# Shaping a nanobody against thioredoxin

The target is a thioredoxin from Acidobacteriota, a member of a family of small disulfide-exchange proteins. The site combines helical surface with loops that offer both hydrophobic side chains and backbone hydrogen-bonding groups.

Target sequence: MNRTRTAALALPLLALVSAGLTAGPAPQRAPVPAATPQELASLLGSGTWVIMEFGGEHCIPCKHMQPVLQDLRDAVGAKAVIRNFWIQDHPDVAQRHKIMLMPTQVVFNPKGEEVFRHMGYFPPAEFHAALQKLGIL

Starting nanobody: QVQLVESGGGLVQAGGSLRLSCAASGSIDDILQVGWYRQAPGKQRELVATIYFNGMTMYADSVKGRFTISRDNAKNTVYLQMNSLKPEDTAVYYCRHQAFGAEGDAEYWGQGTQVTVSS

Every structure and binding outcome here is computed, not measured. Numbering runs sequentially along each chain rather than following an antibody scheme. Each mutant is made from, and compared with, the incumbent, the best design so far.

## CDR2, CDR1 and the edge of CDR3

Binder M58 in CDR2 lies against target A94, Q95, K98 and M100, while G104 in CDR3 grazes target I60 and H64. Which binds more strongly, the incumbent or a mutant with M58→N and G104→S?

The incumbent, by a wide predicted margin. The mutant cannot be placed reliably on the target. Lost methionine packing may contribute, but the two changes are not separated.

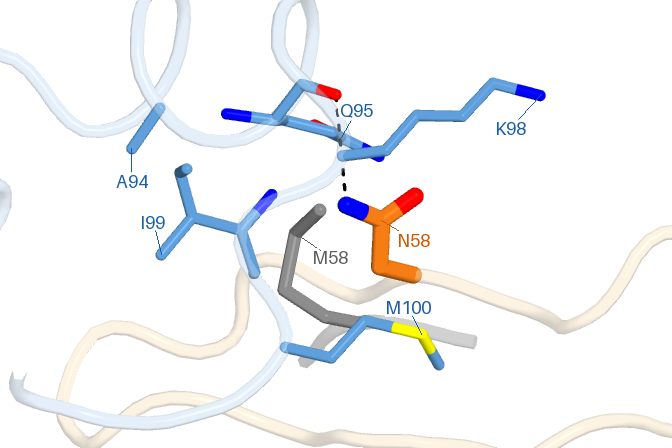
M58→N beside target A94, Q95, K98 and M100, with the old side chain gray, the new one orange and target residues blue. Throughout, dashed lines are the polar contacts of just the one model drawn; the text follows the consensus of the predictions, so the two can differ.

Binder M56 rests on target I87 and P91. Is M56→Q a stronger or weaker binder?

Much weaker, the prediction says, and again no dependable pose emerges. The starting arrangement may need a nonpolar partner for this hydrophobic patch.

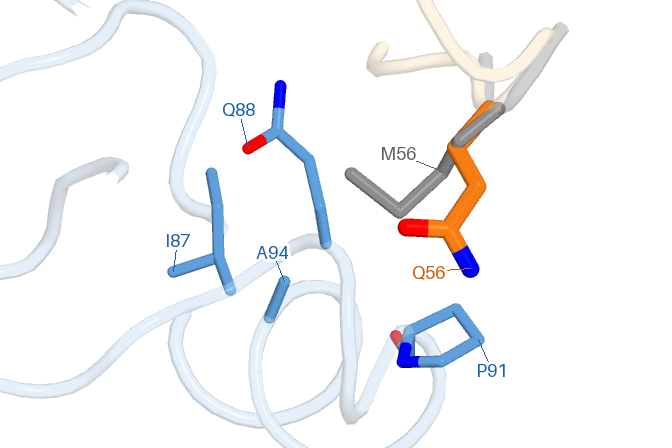
M56→Q laid onto the earlier pose, near target I87, Q88, P91 and A94.

Binder Q33 in CDR1 touches target L101 and hydrogen-bonds to the backbone of target M102. Would Q33→L, together with G104→S at the fringe, help or hurt?

They are predicted to help greatly, and both are carried forward. L33 packs against target L101 and M102, while S104 has no lasting contact. The pose shifts: binder L32 leaves target C59 for I87 and Q88, and binder Y52 gains target P91 but loses backbone bonds to M100 and L101. Leucine plausibly suits its greasy neighbours better, though this comparison alone cannot divide the credit.

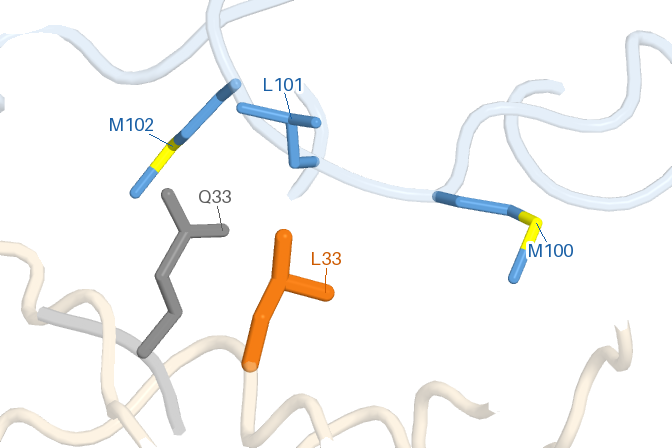
Q33→L beside target M100, L101 and M102.

## Around the target's P91–M100 stretch

Binder N54 sits on target P91, and binder G101 has no steady partner. Would you expect N54→H with G101→R to destabilise the complex?

Yes, a large destabilisation is predicted. H54 still meets P91 and R101 brushes target H58, but binder M56 loses target P91 and binder M58 loses target I99. The bulkier residues may unsettle CDR2, although neither can be blamed alone.

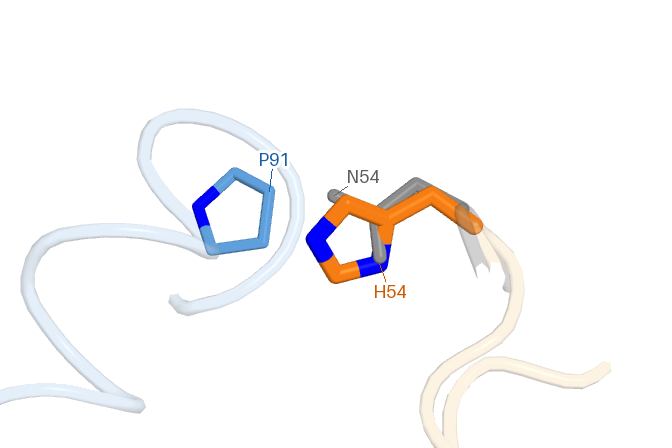
N54→H beside target P91.

Binder M56 now contacts target P91, D92 and Q95. How does M56→Q rank against this incumbent?

They look equivalent in the prediction. Q56 lies against target Q95 and hydrogen-bonds to it. The shifted pose gives this position more polar surroundings, which may explain why glutamine is now tolerated. M56 stays.

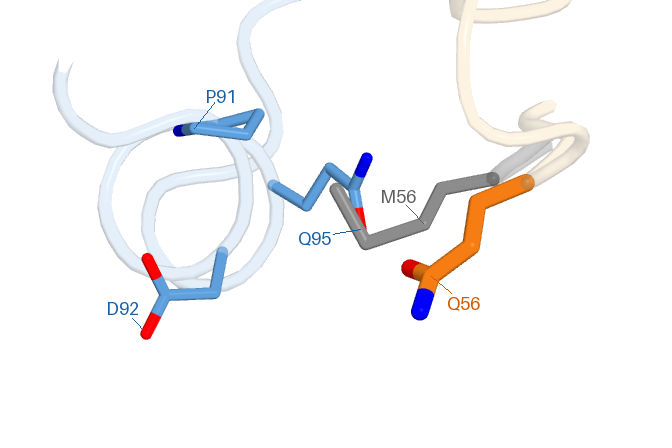
M56→Q beside target P91, D92 and Q95.

Binder Y52 covers target I87, P91 and A94 and bonds to the I99 backbone. Is Y52→N a stronger or weaker binder?

Far weaker, as modelled. N52 keeps the backbone bond and touches target M100, but the pose moves and binder L32 loses target I87, Q88 and M102. The aromatic ring probably provides a seat on the helix that the hydrogen bond alone cannot.

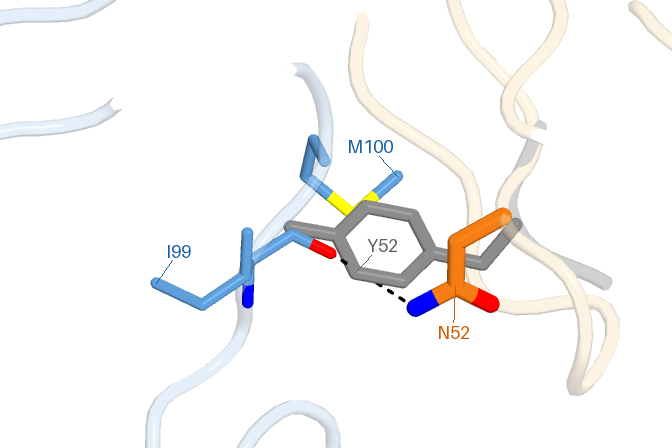
Y52→N near target I99 and M100, with the old binder laid onto the new pose.

Binder M58 now leans on target Q95, K98, I99 and M100. Would M58→N alone help or hurt?

It is predicted to help greatly, making this mutant the incumbent. N58 hydrogen-bonds to the backbones of target Q95 and I99 and to the Q95 side chain, still touching K98 and M100. Binder Y52 adds backbone bonds to target A94 and Q95. The short amide seems to satisfy polar groups that methionine could only cover. This design differs from the first mutant only by Q33→L, so leucine matters in this combination.

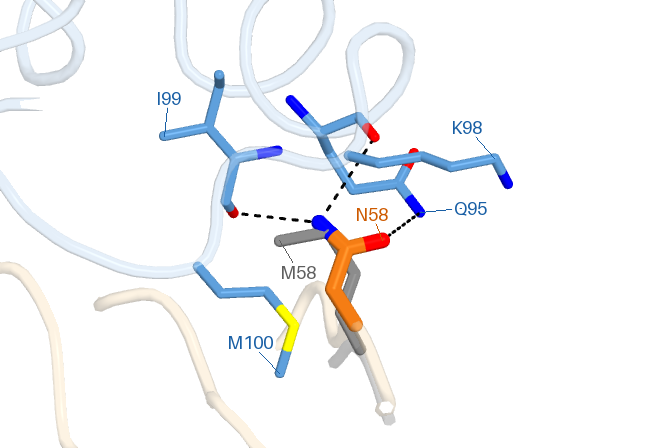
M58→N beside target Q95, K98, I99 and M100.

Binder G101 just reaches target H58. Would you expect G101→R to destabilise the complex?

No, predicted stability stays about the same, and glycine remains. R101 finds no steady partner, though binder F53 gains target Q88. This casts suspicion on N54→H in the earlier pair, with the caution that the background has changed.

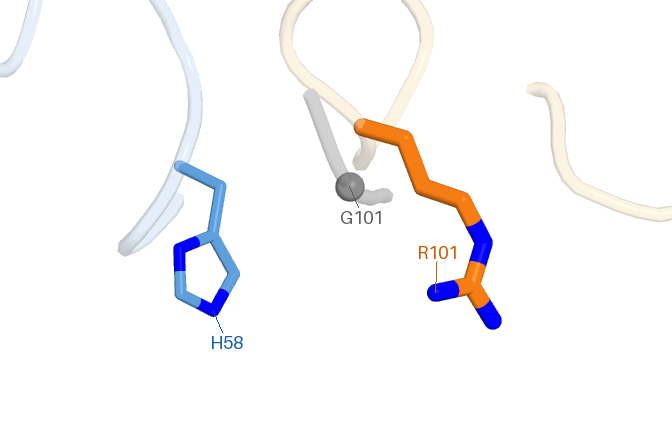
G101→R near target H58.

Binder M56 touches target D92 and Q95, while N58 bonds to target Q95 and I99. Which binds more strongly, the incumbent or M56→N with N58→R?

The incumbent is predicted to be far stronger. N56 bonds to target Q95, but R58 lies along Q95, K98 and M100 without asparagine's hydrogen bonds, and binder Y52 loses its bond to target A94. Breaking that network is a likely cause, though both changes may contribute.

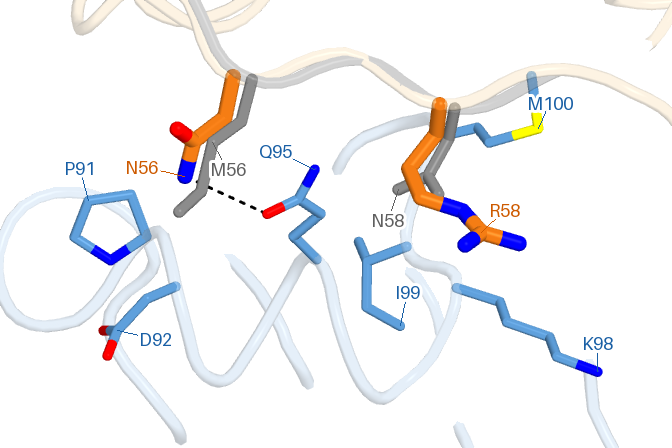
M56→N and N58→R among target D92, Q95, K98, I99 and M100.

## The target's M100–M102 loop and its surroundings

Binder L33 nestles against target L101 and M102, and binder F53 against target P91. Does L33→M with F53→Q make a stronger or weaker binder?

A weaker one, by prediction. M33 keeps leucine's partners and adds target M100, but Q53 has no stable contact and binder N58 loses its bond to the target Q95 side chain. Removing the ring from proline may cost more than methionine returns, but the effects are entangled.

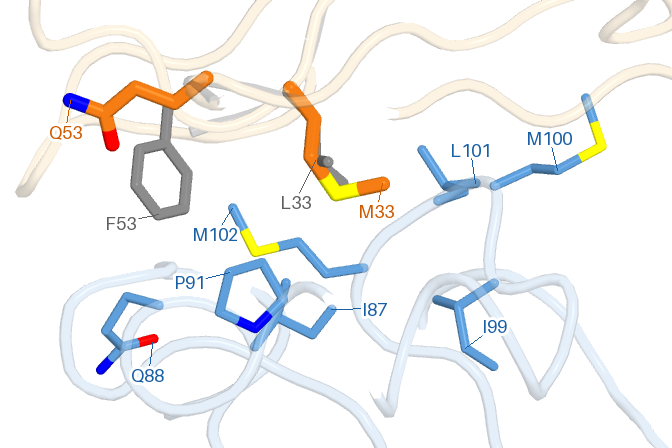
L33→M and F53→Q near target P91, M100, L101 and M102.

Binder Y59 only skims target M100. Would Y59→F help or hurt?

Neither, really, in the prediction, so Y59 stays. F59 makes the same light contact, suggesting the hydroxyl matters little. Binder N58 loses its bond to the target Q95 side chain without evident cost.

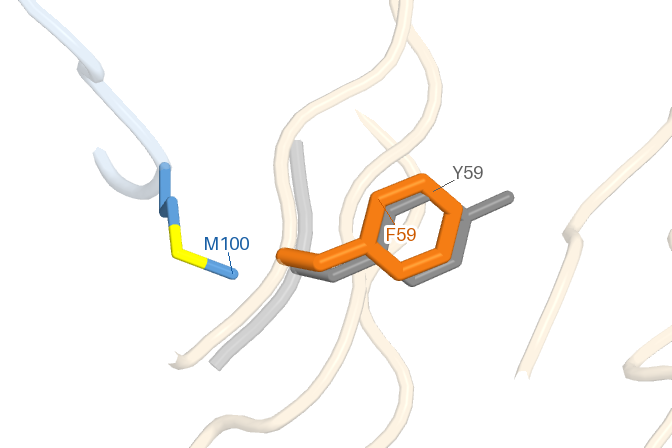
Y59→F near target M100.

Binder T50 touches target M100 and bonds to its backbone, while binder F100 rests on target Q88. Would you expect T50→V with F100→L to destabilise the complex?

No, computed stability is about level, and neither is kept. V50 retains the packing without the bond, L100 meets target H58, and binder F53 picks up target Q88. Valine's similar shape may suffice, or gains may offset losses.

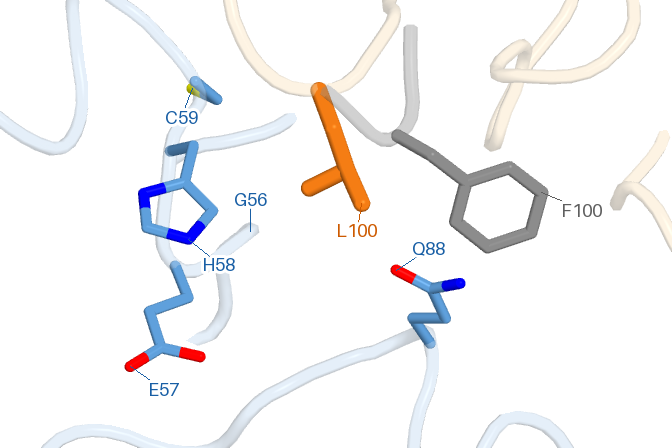
F100→L near target H58, C59 and Q88.

Binder L33 contacts target L101 and M102, and N58 bonds to target Q95 and I99. How does L33→A with N58→S rank against the incumbent?

The incumbent is expected to bind far more strongly. No trustworthy pose emerges for the mutant. Shortening both side chains probably sacrifices hydrophobic packing and hydrogen-bonding reach together.

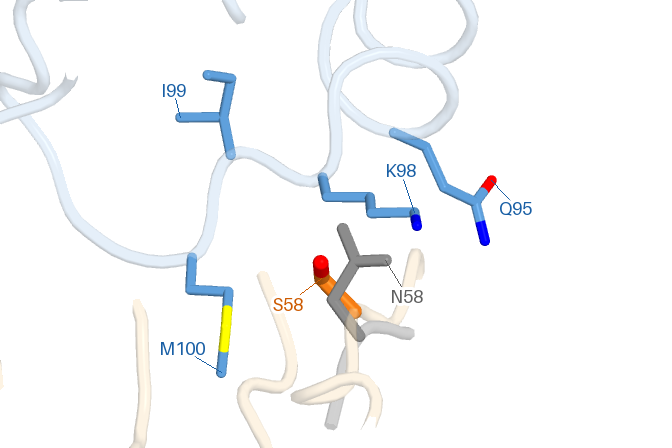
N58→S with target Q95, K98, I99 and M100.

## CDR3 and the rim near target H58

Binder Y59 and G101 lightly touch target M100 and H58, respectively. Is Y59→L with G101→T a stronger or weaker binder?

Neither: it is modelled as about on par, and the incumbent stands. Both contacts remain glancing, which suggests these positions bear little load.

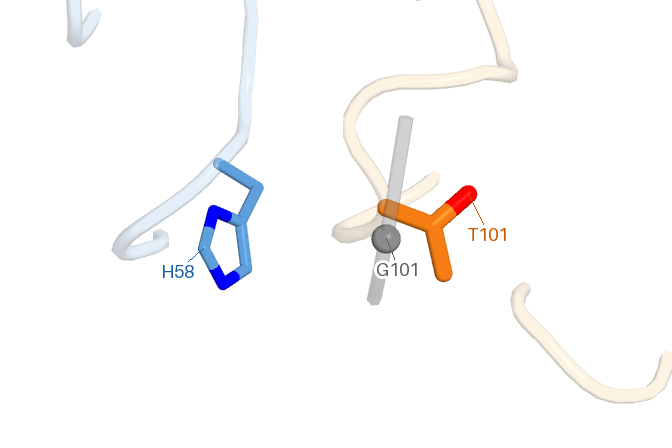
G101→T near target H58.

Binder A102 grazes target H58. Would A102→R help or hurt?

Neither, by prediction, so alanine stays. Binder F53 gains target Q88, but R102 settles on no target residue and probably faces solvent.

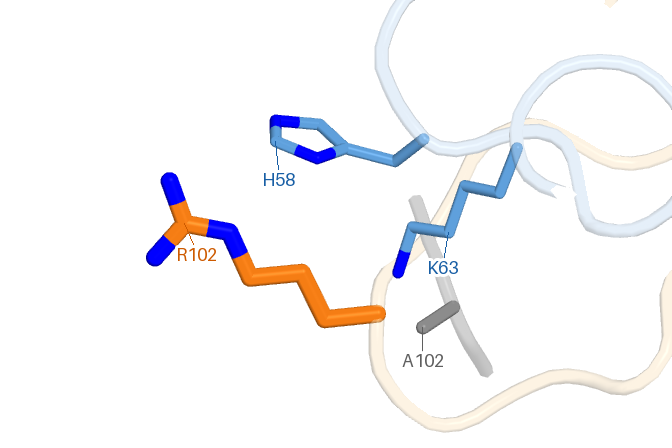
A102→R near target H58 and K63.

Binder F100 lies on target Q88, with binder G101 brushing target H58. Would you expect F100→Y with G101→T to destabilise the complex?

No, modelled stability is much the same, and neither is adopted. Y100 skims target H58, C59, Q88 and M102, while T101 stays marginal. Binder F53 again takes up target Q88, perhaps compensating.

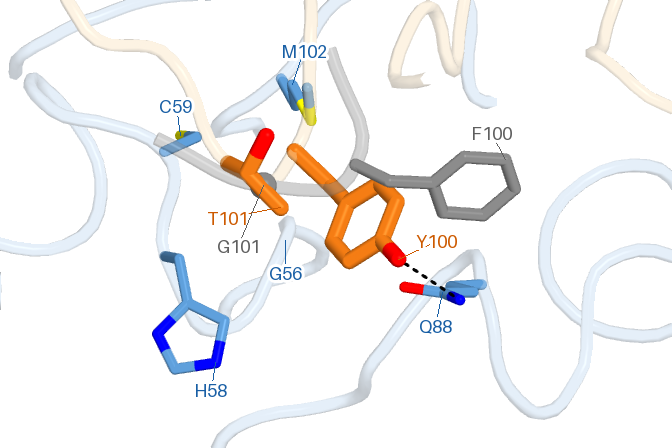
F100→Y and G101→T near target H58, C59, Q88 and M102.

## The interface as a whole

The best design carries Q33→L, M58→N and G104→S, and is predicted to bind far better than the start, with a confidently modelled interface.

Final sequence: QVQLVESGGGLVQAGGSLRLSCAASGSIDDILLVGWYRQAPGKQRELVATIYFNGMTNYADSVKGRFTISRDNAKNTVYLQMNSLKPEDTAVYYCRHQAFGAESDAEYWGQGTQVTVSS

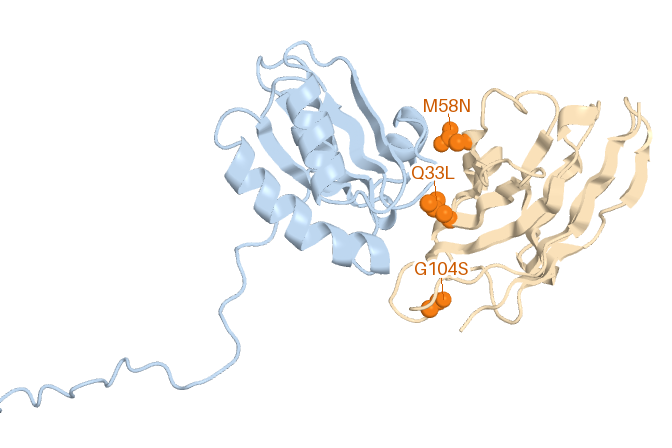
The final complex, with the target pale blue, the binder pale orange and side chains that differ from the start as orange spheres.

The predictions favor hydrophobic packing beside hydrogen bonds to the target's backbone. On the binder, that means leucine at 33 against target L101 and M102, tyrosine at 52 across target I87, P91, A94 and Q95, and, with L33 present, asparagine at 58 to bond with target Q95 and I99.

They disfavor replacing binder Y52 with a small polar residue. Paired changes also caution against shrinking 33 and 58 together, putting arginine at 58, or disturbing F53 and N54 over target P91. Binder position 56 accepts glutamine only after the pose shifts, while 50, 59 and 100–102 can tolerate substitution but show no predicted gain.